# Substitutions in a nanobody against ferrous iron transport protein A

Target, bacterial ferrous iron transport protein A: MDRISIIDLKKGEQAVIVSHHGGRVFERRMSSLGLRPNAVIKKISSQLFRGPVTVQVGNSQVALGHGMARRIYVERIGNE

Starting nanobody, numbered sequentially along the chain: QVQLVETGGGLVQPGGSLKLSCAASGSTFRFINMGWYRQAPGKQRELVATMLPSGNIISEDSVKGRFTISRDNAKNTVYLQMNSLKPEDTAVYYCNALLRIRGVQEYWGQGTQVTVSS

The two are predicted to dock like this:
Amino acid sequence: MDRISIIDLKKGEQAVIVSHHGGRVFERRMSSLGLRPNAVIKKISSQLFRGPVTVQVGNSQVALGHGMARRIYVERIGNE
Amino acid sequence: QVQLVETGGGLVQPGGSLKLSCAASGSTFRFINMGWYRQAPGKQRELVATMLPSGNIISEDSVKGRFTISRDNAKNTVYLQMNSLKPEDTAVYYCNALLRIRGVQEYWGQGTQVTVSS
């Protein structure tokens, strides 16, 4: 599958958000943080054992709980 | 510097078709995504369709089946074929590109007006 969740992205990888799998409130919340379709993100950190995931989007860093991060799907664009 | 130039906008009757083109010019660069956003008066700019390097397309649900995005990499050009146009498609359409120069950078065209008038 070309599409993976943010959980499966490796630390330091960049990706483009493809879709959200959640309700209307979730989609509005993610969009207000800049995590909308076609946004570029970079995975900054993740914690072991279902800890939070931090991503860079634009000039901001956003910490997402594991449950939220797994509902955001991306396509890798590689590092350079 | 990179420039994005849109063409193909205009006035069309409902049910009609238009094809937008966006050509990228300037320095040598590698595209990640090229696509289209639109902004109607009094509304926020919204994604219409964009194509990733994989060929995967991200598009708004309301345009699926009516709008087709295509890309000519040799010409650094993206097209938006818009069929079955409706008055709610009236907006300024902006070309958008994500380029890898030093990191990922986002570029916008100046916009082209599409008006669907009954």

All structures here were predicted, and every verdict on binding was computed from them rather than measured.

## Round 1: p.Leu52Phe

Leu52, in the binder's CDR2 loop, lay against target Val16 and Glu75 and was replaced by phenylalanine. The variant ranked far higher and became the parent sequence. Phe52 kept those partners and added target Val18, although binder Thr50 drew back from target Asn38. The larger ring probably covered this hydrophobic strand surface more fully.

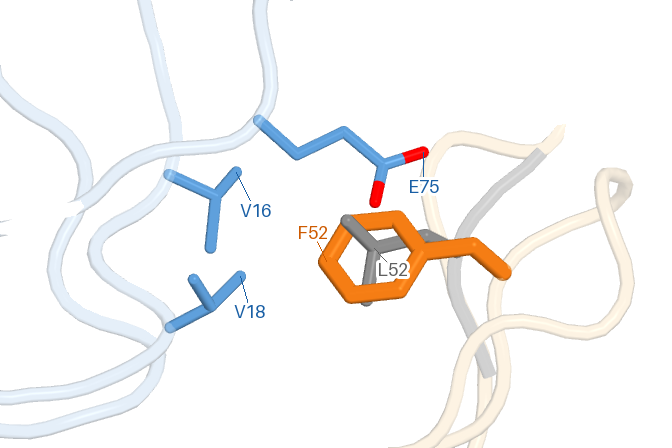
Binder p.Leu52Phe, with the old side chain gray, the new one orange, and target Val16, Val18 and Glu75 blue. These views use one predicted model apiece and draw its polar contacts as dashes; some don't hold up in repeat predictions, and the text doesn't count them.

## Round 2: p.Arg30Val, p.Phe52Asn, p.Leu98Ile and p.Val104Ile

The new ring was replaced along with CDR1 Arg30, which hydrogen-bonded to the backbone of target Asn79. In CDR3, Leu98 and Val104 had touched target Val40, with Val104 also reaching Ile77. Predicted binding was far worse. No reliable complex emerged, but a small polar asparagine was plausibly a poor cover for the target's valines.

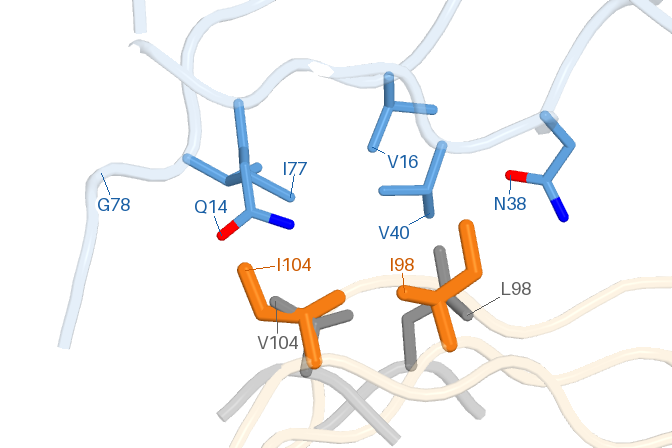
Binder p.Val104Ile and p.Leu98Ile near target Val16, Asn38, Val40 and Ile77.

## Round 3: p.Phe52Asp and p.Gly55Asp

Aspartates replaced binder Phe52, which covered target Val16, Val18 and Glu75, and Gly55, which had no steady partner. The design ranked lower. It docked differently, with Asp52 touching and hydrogen-bonding to target Asn38. Negative charge may have been unwelcome beside the target's valines and acidic Glu75.

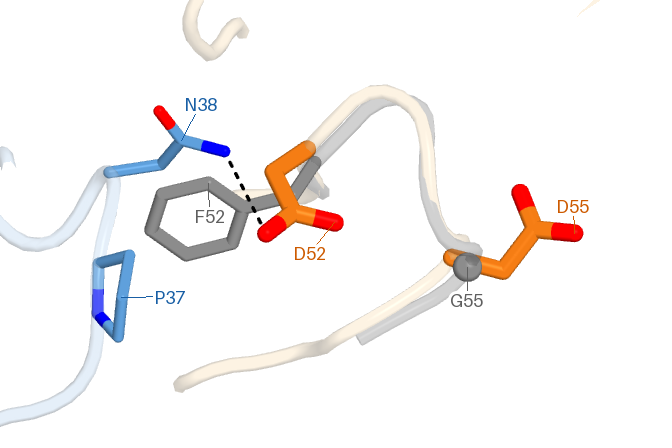
Binder p.Phe52Asp and p.Gly55Asp with target Pro37 and Asn38, the old binder laid onto the new pose.

## Round 4: p.Thr50Lys

Thr50 of CDR2, which only grazed target Asn38, became lysine. This substitution was predicted to be deleterious. Lys50 settled against Asn38 while the binder's framework Leu47 lost contact with it, and binder Leu98 gained target Val16. The contacts do not clearly explain the decline, though partly burying an unpaired charge could have been costly.

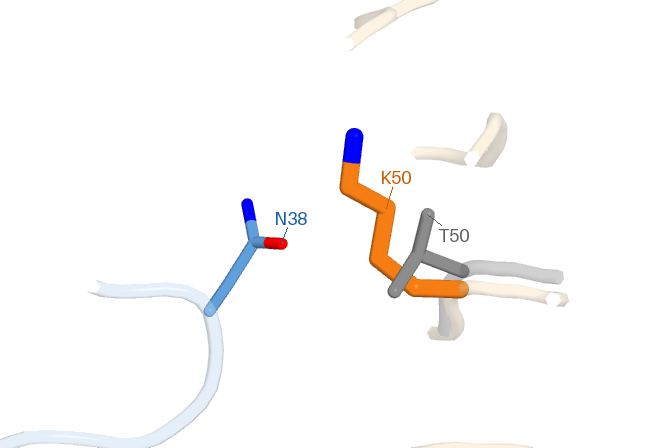
Binder p.Thr50Lys beside target Asn38.

## Round 5: p.Arg30His, p.Phe52Gly, p.Ser54Arg and p.Asn56Lys

Binder Ser54 and Asn56 both hydrogen-bonded to target Glu75, and Asn56 also touched target Met1. They changed together with the Phe52 ring and the backbone-binding Arg30. By the model, the variant was far less likely to bind, and its placement was uncertain. Positive charges might seem suited to Glu75, but any benefit was apparently outweighed, perhaps by glycine leaving the target's valines bare.

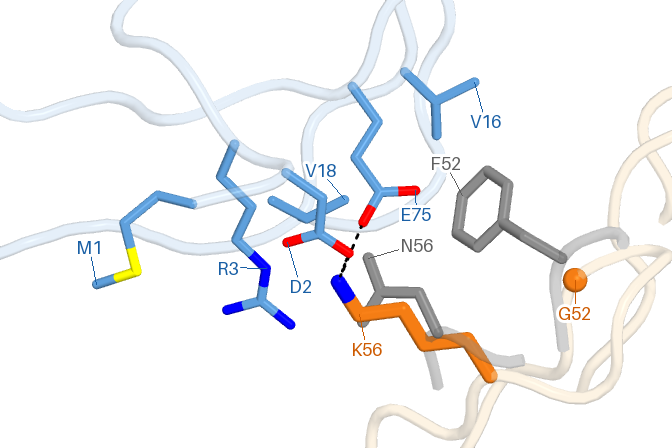
Binder p.Asn56Lys and p.Phe52Gly with target Met1, Val16, Val18 and Glu75.

## Round 6: p.Phe52Leu, p.Asn56Tyr, p.Arg100Leu and p.Gln105Glu

Binder Phe52 reverted to leucine, and Asn56, a partner of target Glu75, became tyrosine. In CDR3, Arg100 had hydrogen-bonded to the backbone of target Gly78, while Gln105 had no lasting contact. The combination ranked far lower. Leu52 kept only target Glu75, Tyr56 lay against target Arg3 and Val18, Leu100 merely brushed Gly78, and Glu105 stayed free. Losing the ring's valine contacts probably contributed.

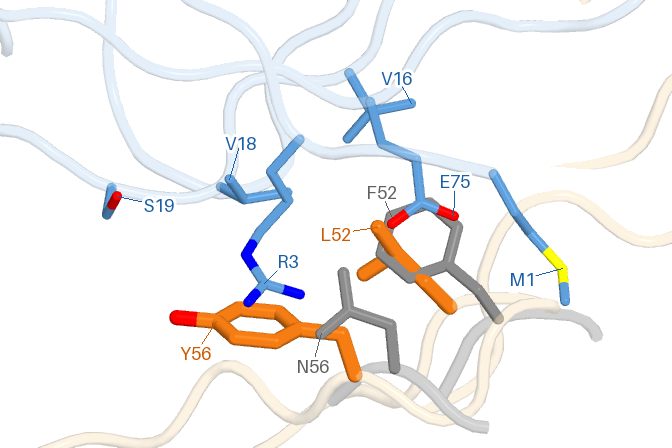
Binder p.Asn56Tyr and p.Phe52Leu near target Arg3, Val16, Val18 and Glu75.

## Round 7: p.Thr50Ser, p.Phe52Met, p.Ser54Ala and p.Asn56His

These CDR2 substitutions altered Thr50 near target Asn38, Phe52 over the target's valines, and the Ser54 and Asn56 side chains bonded to target Glu75. Together they were predicted to be strongly deleterious. Met52 retained the ring's partners and added Asn38, to which Ser50 hydrogen-bonded. Ala54 bonded to Glu75 through its backbone, but His56 hardly reached it, and binder Ile58 and Val104 lost target Val18 and Val40, respectively. Methionine's flexibility and the missing side-chain bonds to Glu75 may both have mattered.

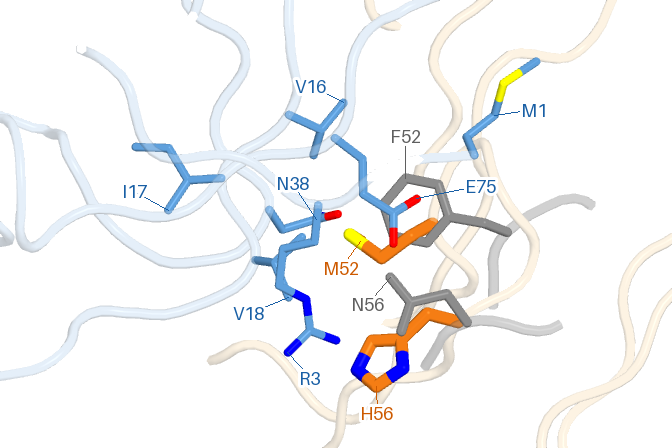
Binder p.Phe52Met and p.Asn56His with target Val16, Val18, Asn38 and Glu75.

## Round 8: p.Ile58Phe, p.Leu98Arg, p.Arg100Ser and p.Val104Thr

Binder Ile58 rested on target Val18, Leu98 on target Val40, and Val104 on target Val40 and Ile77, while Arg100 held the target's Gly78 backbone. Their replacement was predicted to worsen binding. Phe58 moved to target Pro37, and Arg98 kept Val40 while hydrogen-bonding to target Asn38, but Ser100 and Thr104 made only glancing contacts. Binder Asp61 also approached target Glu27. Lost packing and charge repulsion may have outweighed the new bonds.

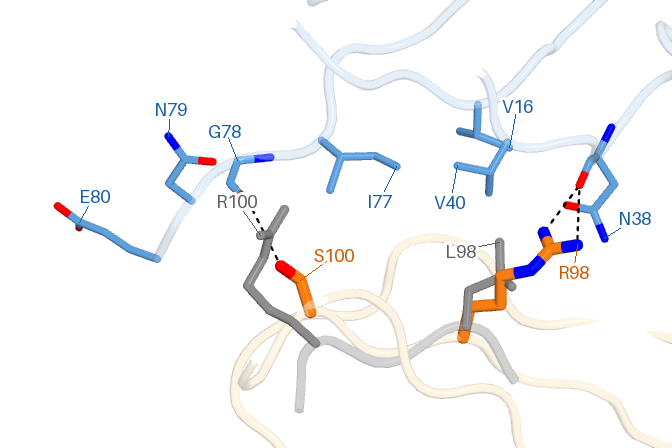
Binder p.Leu98Arg and p.Arg100Ser near target Asn38, Val40, Gly78 and Glu80.

## Round 9: p.Phe52Lys, p.Gly55Ile, p.Ile58His and p.Arg100Tyr

Binder Phe52 and Ile58 shared target Val18, Gly55 had no regular partner, and Arg100 bonded to target Gly78. The variant ranked far below the parent sequence and could not be placed with confidence. Charged and polar groups over the hydrophobic patch were a likely problem.

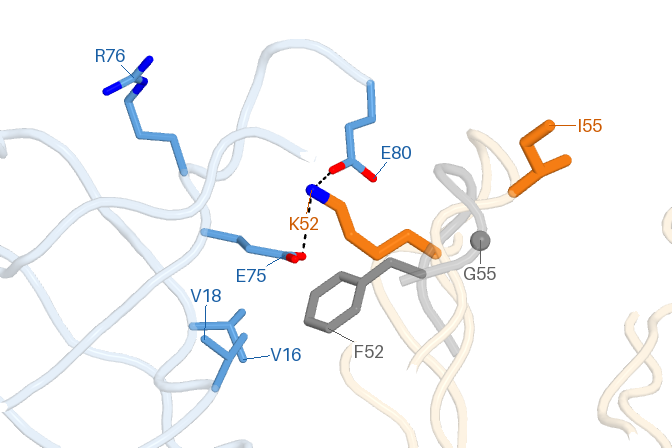
Binder p.Phe52Lys and p.Gly55Ile with target Val16, Val18 and Glu75.

## Round 10: p.Ile32Phe and p.Asn56Glu

Ile32 of CDR1 leaned on target Ile77, and binder Asn56 contacted target Met1 and Glu75. With phenylalanine and glutamate in their places, the design was predicted to bind far worse. There was no dependable structure to inspect. Glu56 might have repelled Glu75, or Phe32 might have been too bulky.

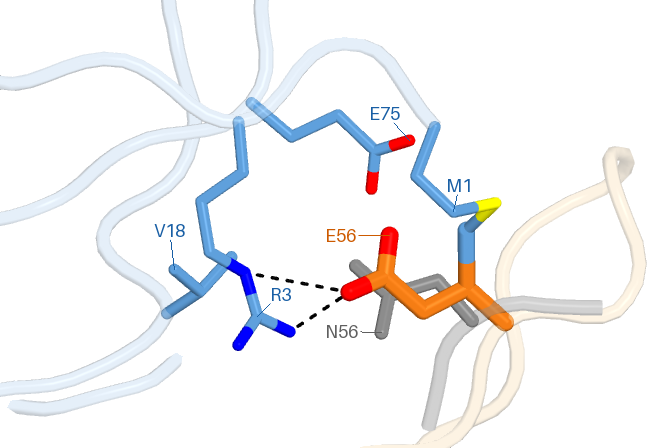
Binder p.Asn56Glu near target Met1, Arg3, Val18 and Glu75.

## Round 11: p.Asn33Thr and p.Asn56Tyr

Asn33 of CDR1, hydrogen-bonded to target Asn38, became threonine, while binder Asn56, bonded to target Glu75, became tyrosine. The pair was predicted to be beneficial and was carried forward. Thr33 preserved the Asn38 bond, and Tyr56 traded its old partners for target Arg3 and Val18. Binder Thr50 took over from Leu47 against Asn38, and binder Leu98 gained target Val16. Broader aromatic coverage may have helped, although neither substitution was tested alone. Tyr56 had made the same contacts in round 6, suggesting that its companions caused that decline.

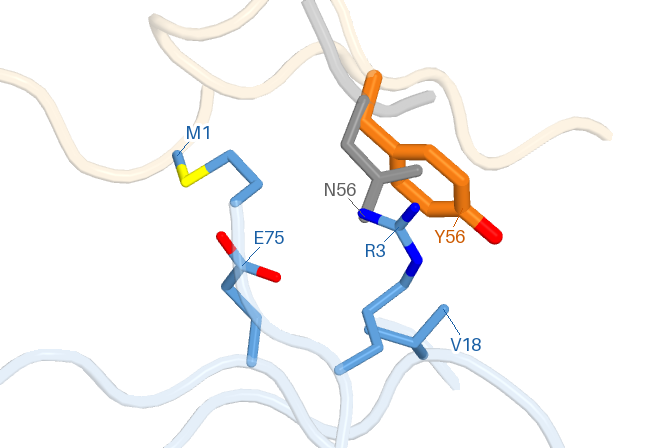
Binder p.Asn56Tyr near target Met1, Arg3, Val18 and Glu75.

## Round 12: p.Phe52Trp, p.Pro53Ala, p.Tyr56Leu and p.Val104Ala

Binder Phe52 and Tyr56 now both met target Val18, Pro53 had no steady contact, and Val104 spanned target Val40 and Ile77. The model judged the variant far less likely to bind and found no convincing arrangement. Tryptophan may have been too large, while leucine and alanine offered less surface than the residues they replaced.

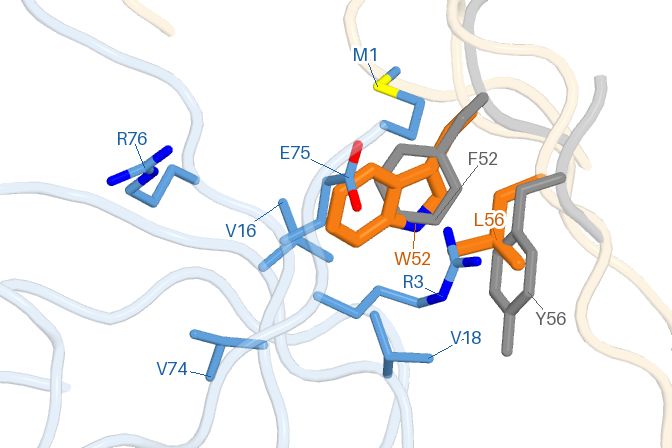
Binder p.Phe52Trp and p.Tyr56Leu laid onto the earlier design's pose, with target Arg3, Val16, Val18 and Glu75.

## Round 13: p.Pro53Arg, p.Ile57Thr, p.Arg100His and p.Gly103Asn

Pro53 and Ile57 of CDR2 lacked stable target contacts. In CDR3, Arg100 bonded to the target's Gly78 backbone and lay against its Glu80, which binder Gly103 just brushed. This design ranked higher and became the parent sequence.

Arg53 hydrogen-bonded to the backbone of target Arg76, His100 only grazed target Ile77, and Thr57 and Asn103 had no steady partners. Binder Arg30 gained a bond to the Ile77 backbone, and binder Ile32 and Thr33 reached target Val16. Meanwhile, binder Leu47, Thr50 and Ile58 lost their packing with target Pro37, Asn38 and Val18, respectively. The new backbone bonds and closer cover of Val16 plausibly outweighed those losses, but no single substitution can take the credit.

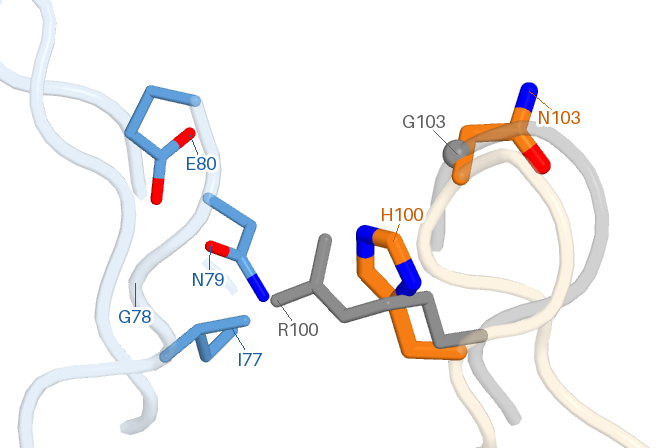
Binder p.Arg100His and p.Gly103Asn beside target Ile77, Gly78, Asn79 and Glu80.

## Round 14: p.Phe52Leu

Binder Phe52, now touching target Val16, Ile17, Val18 and Glu75, was returned to leucine on its own. Predicted binding worsened. Leu52 kept only Val18 and Glu75. Binder Leu47, Thr50 and Ile58 regained their earlier contacts, but Arg30 and Arg53 lost their bonds to the target backbone, and Ile32 left target Val16. The ring therefore seemed to help position neighboring residues as well as fill space.

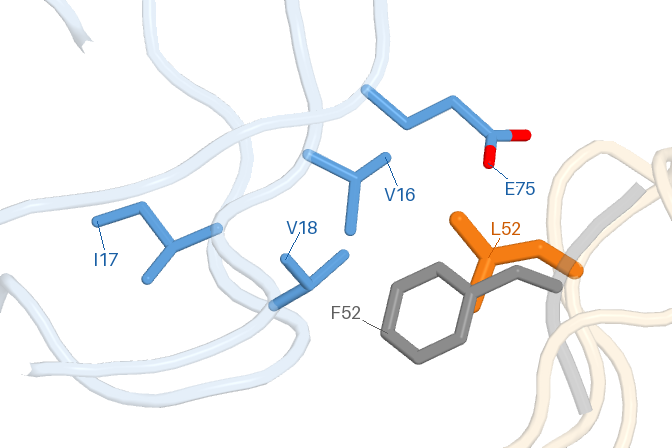
Binder p.Phe52Leu with target Val16, Ile17, Val18 and Glu75.

## Round 15: p.Ser54Asn, p.Tyr56Phe, p.Asn96Gly and p.Leu98Asp

Binder Ser54 held target Glu75 through side chain and backbone, and Tyr56 covered target Arg3 and Val18. In CDR3, Asn96 hydrogen-bonded to target Asn38, and Leu98 rested against target Asn38 and Val40. The substitutions were predicted to be highly deleterious, leaving no trustworthy complex. Disrupted hydrogen bonds and a charge beside Val40 were plausible causes.

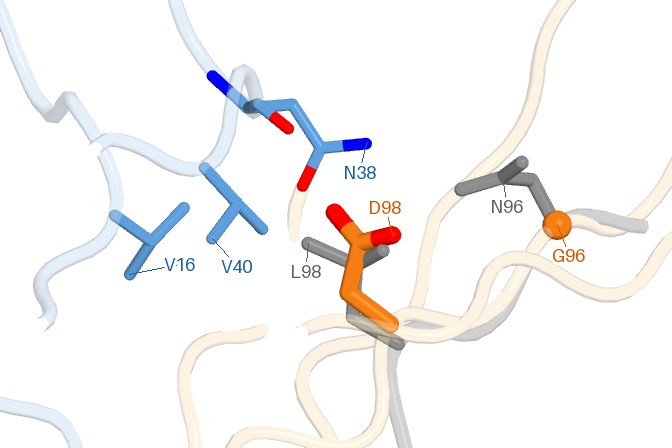
Binder p.Leu98Asp and p.Asn96Gly laid onto the earlier design's pose, with target Val16, Asn38 and Val40.

## Round 16: p.Arg30Ser, p.Phe52Tyr, p.Arg53Gln and p.Ile58Met

Binder Arg30 and Arg53 bonded to the target backbone at Ile77 and Arg76, Phe52 covered the valine patch, and Ile58 touched target Pro37. The result ranked far lower. Ser30 lost steady contact, and Gln53 and Met58 only skimmed the target. Tyr52 kept the valines and, like binder Thr50, bonded to target Asn38, but binder Thr33 and Asn96 no longer did. The backbone of binder Ser54 also released target Glu75. The shorter replacements for the arginines probably lacked reach, and tyrosine's hydroxyl may have disturbed the Asn38 network.

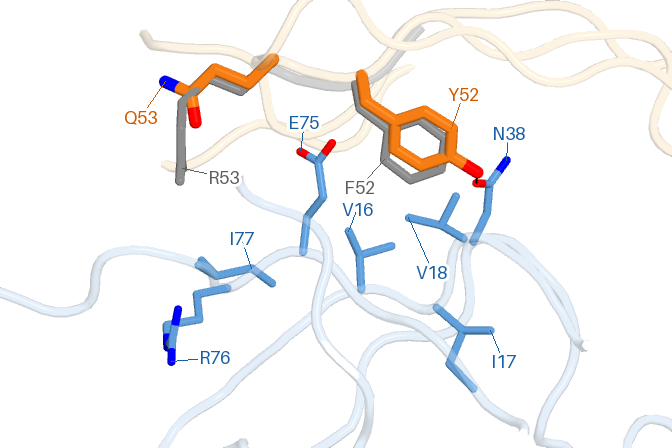
Binder p.Phe52Tyr and p.Arg53Gln near target Val16, Val18, Asn38, Glu75 and Arg76.

## Round 17: p.Arg30Tyr and p.Ile32Arg

In CDR1, Arg30 bonded to the backbone of target Ile77, and Ile32 bridged target Val16 and Ile77. Binding became far less likely, according to the model. The binder shifted, leaving Tyr30 without a steady partner and Arg32 against Ile77 alone. Binder Thr33 lost target Val16 and Asn38, and Phe52 lost target Ile17, although binder Leu47, Thr50 and Ile58 gained contacts. A long charged residue in this hydrophobic spot, the missing backbone bond, or both could have displaced the loop.

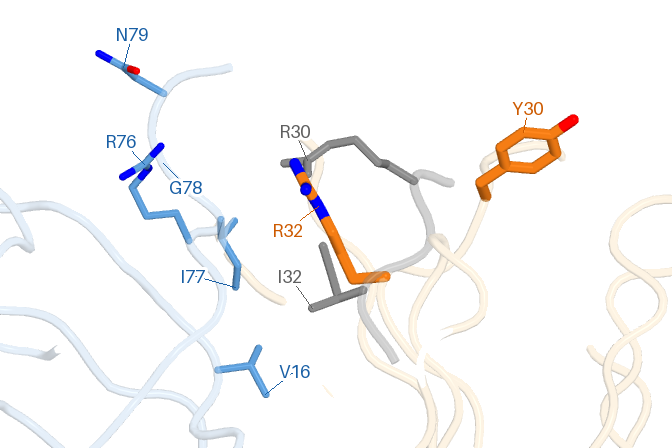
Binder p.Ile32Arg and p.Arg30Tyr with target Val16, Arg76 and Ile77.

## Round 18: p.Thr50Gln and p.Ser54His

Binder Thr50 lightly touched target Asn38, while Ser54 hydrogen-bonded to target Glu75. With glutamine and histidine there, the variant was predicted to bind far worse. Its position on the target was unresolved, so crowding by the larger side chains remained only a possibility.

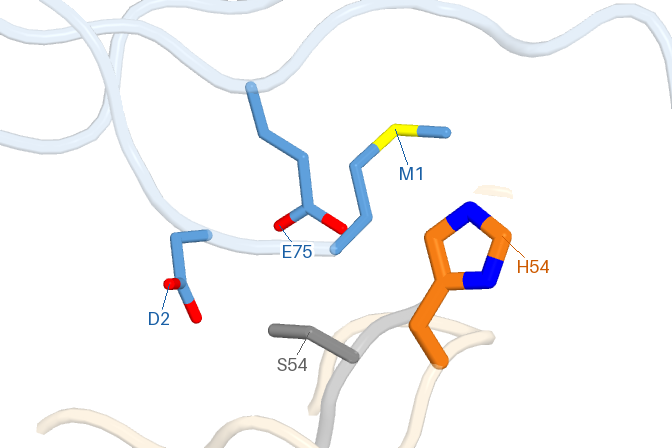
Binder p.Ser54His near target Met1, Asp2 and Glu75.

## The final design and what the target favors

The best design came from round 13 and ranked far above the start, with a confidently predicted interface. It carried p.Asn33Thr, p.Leu52Phe, p.Pro53Arg, p.Asn56Tyr, p.Ile57Thr, p.Arg100His and p.Gly103Asn.

Final sequence: QVQLVETGGGLVQPGGSLKLSCAASGSTFRFITMGWYRQAPGKQRELVATMFRSGYTISEDSVKGRFTISRDNAKNTVYLQMNSLKPEDTAVYYCNALLHIRNVQEYWGQGTQVTVSS

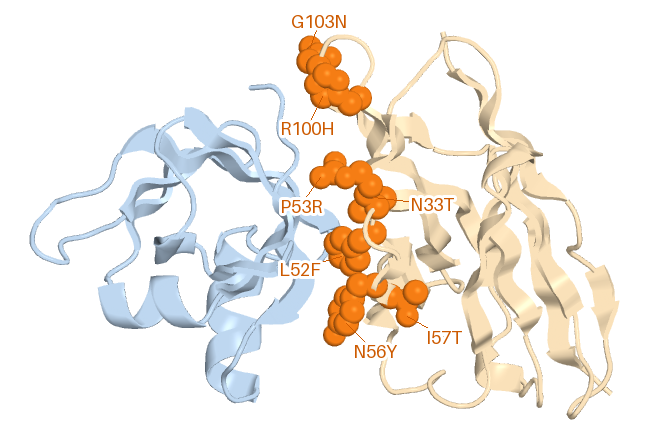
The whole final complex, with the target pale blue, the binder pale orange and side chains that differ from the start as orange spheres.

Above all, the predictions favored phenylalanine at binder position 52, over the target's Val16 to Val18 strand. It outranked leucine in both direct comparisons. Every other replacement there appeared in a lower-ranking design, though always alongside further substitutions. Around it, the favored design had aromatic Tyr56 against target Arg3 and Val18, and aliphatic side chains elsewhere: Ile32 on target Val16 and Ile77, Ile58 on target Pro37, Leu98 on target Val40, and Val104 on target Ile77.

The polar preferences rested mostly on combined substitutions and were less certain. The predictions favored a small hydrogen-bond donor, Ser54, at target Glu75, and neutral partners for target Asn38 in binder Thr33, Asn96 and the unvaried framework Tyr37. Long arginines at binder positions 30 and 53 reached the target backbone at Ile77 and Arg76.

The predictions disfavored lysine at binder position 50, along with designs that put charge on the hydrophobic surface, added acid near target Glu75, enlarged binder Ser54 or replaced binder Val104 with something smaller or polar. Extra hydrogen bonds to target Asn38 did not rescue designs that gave up contacts elsewhere.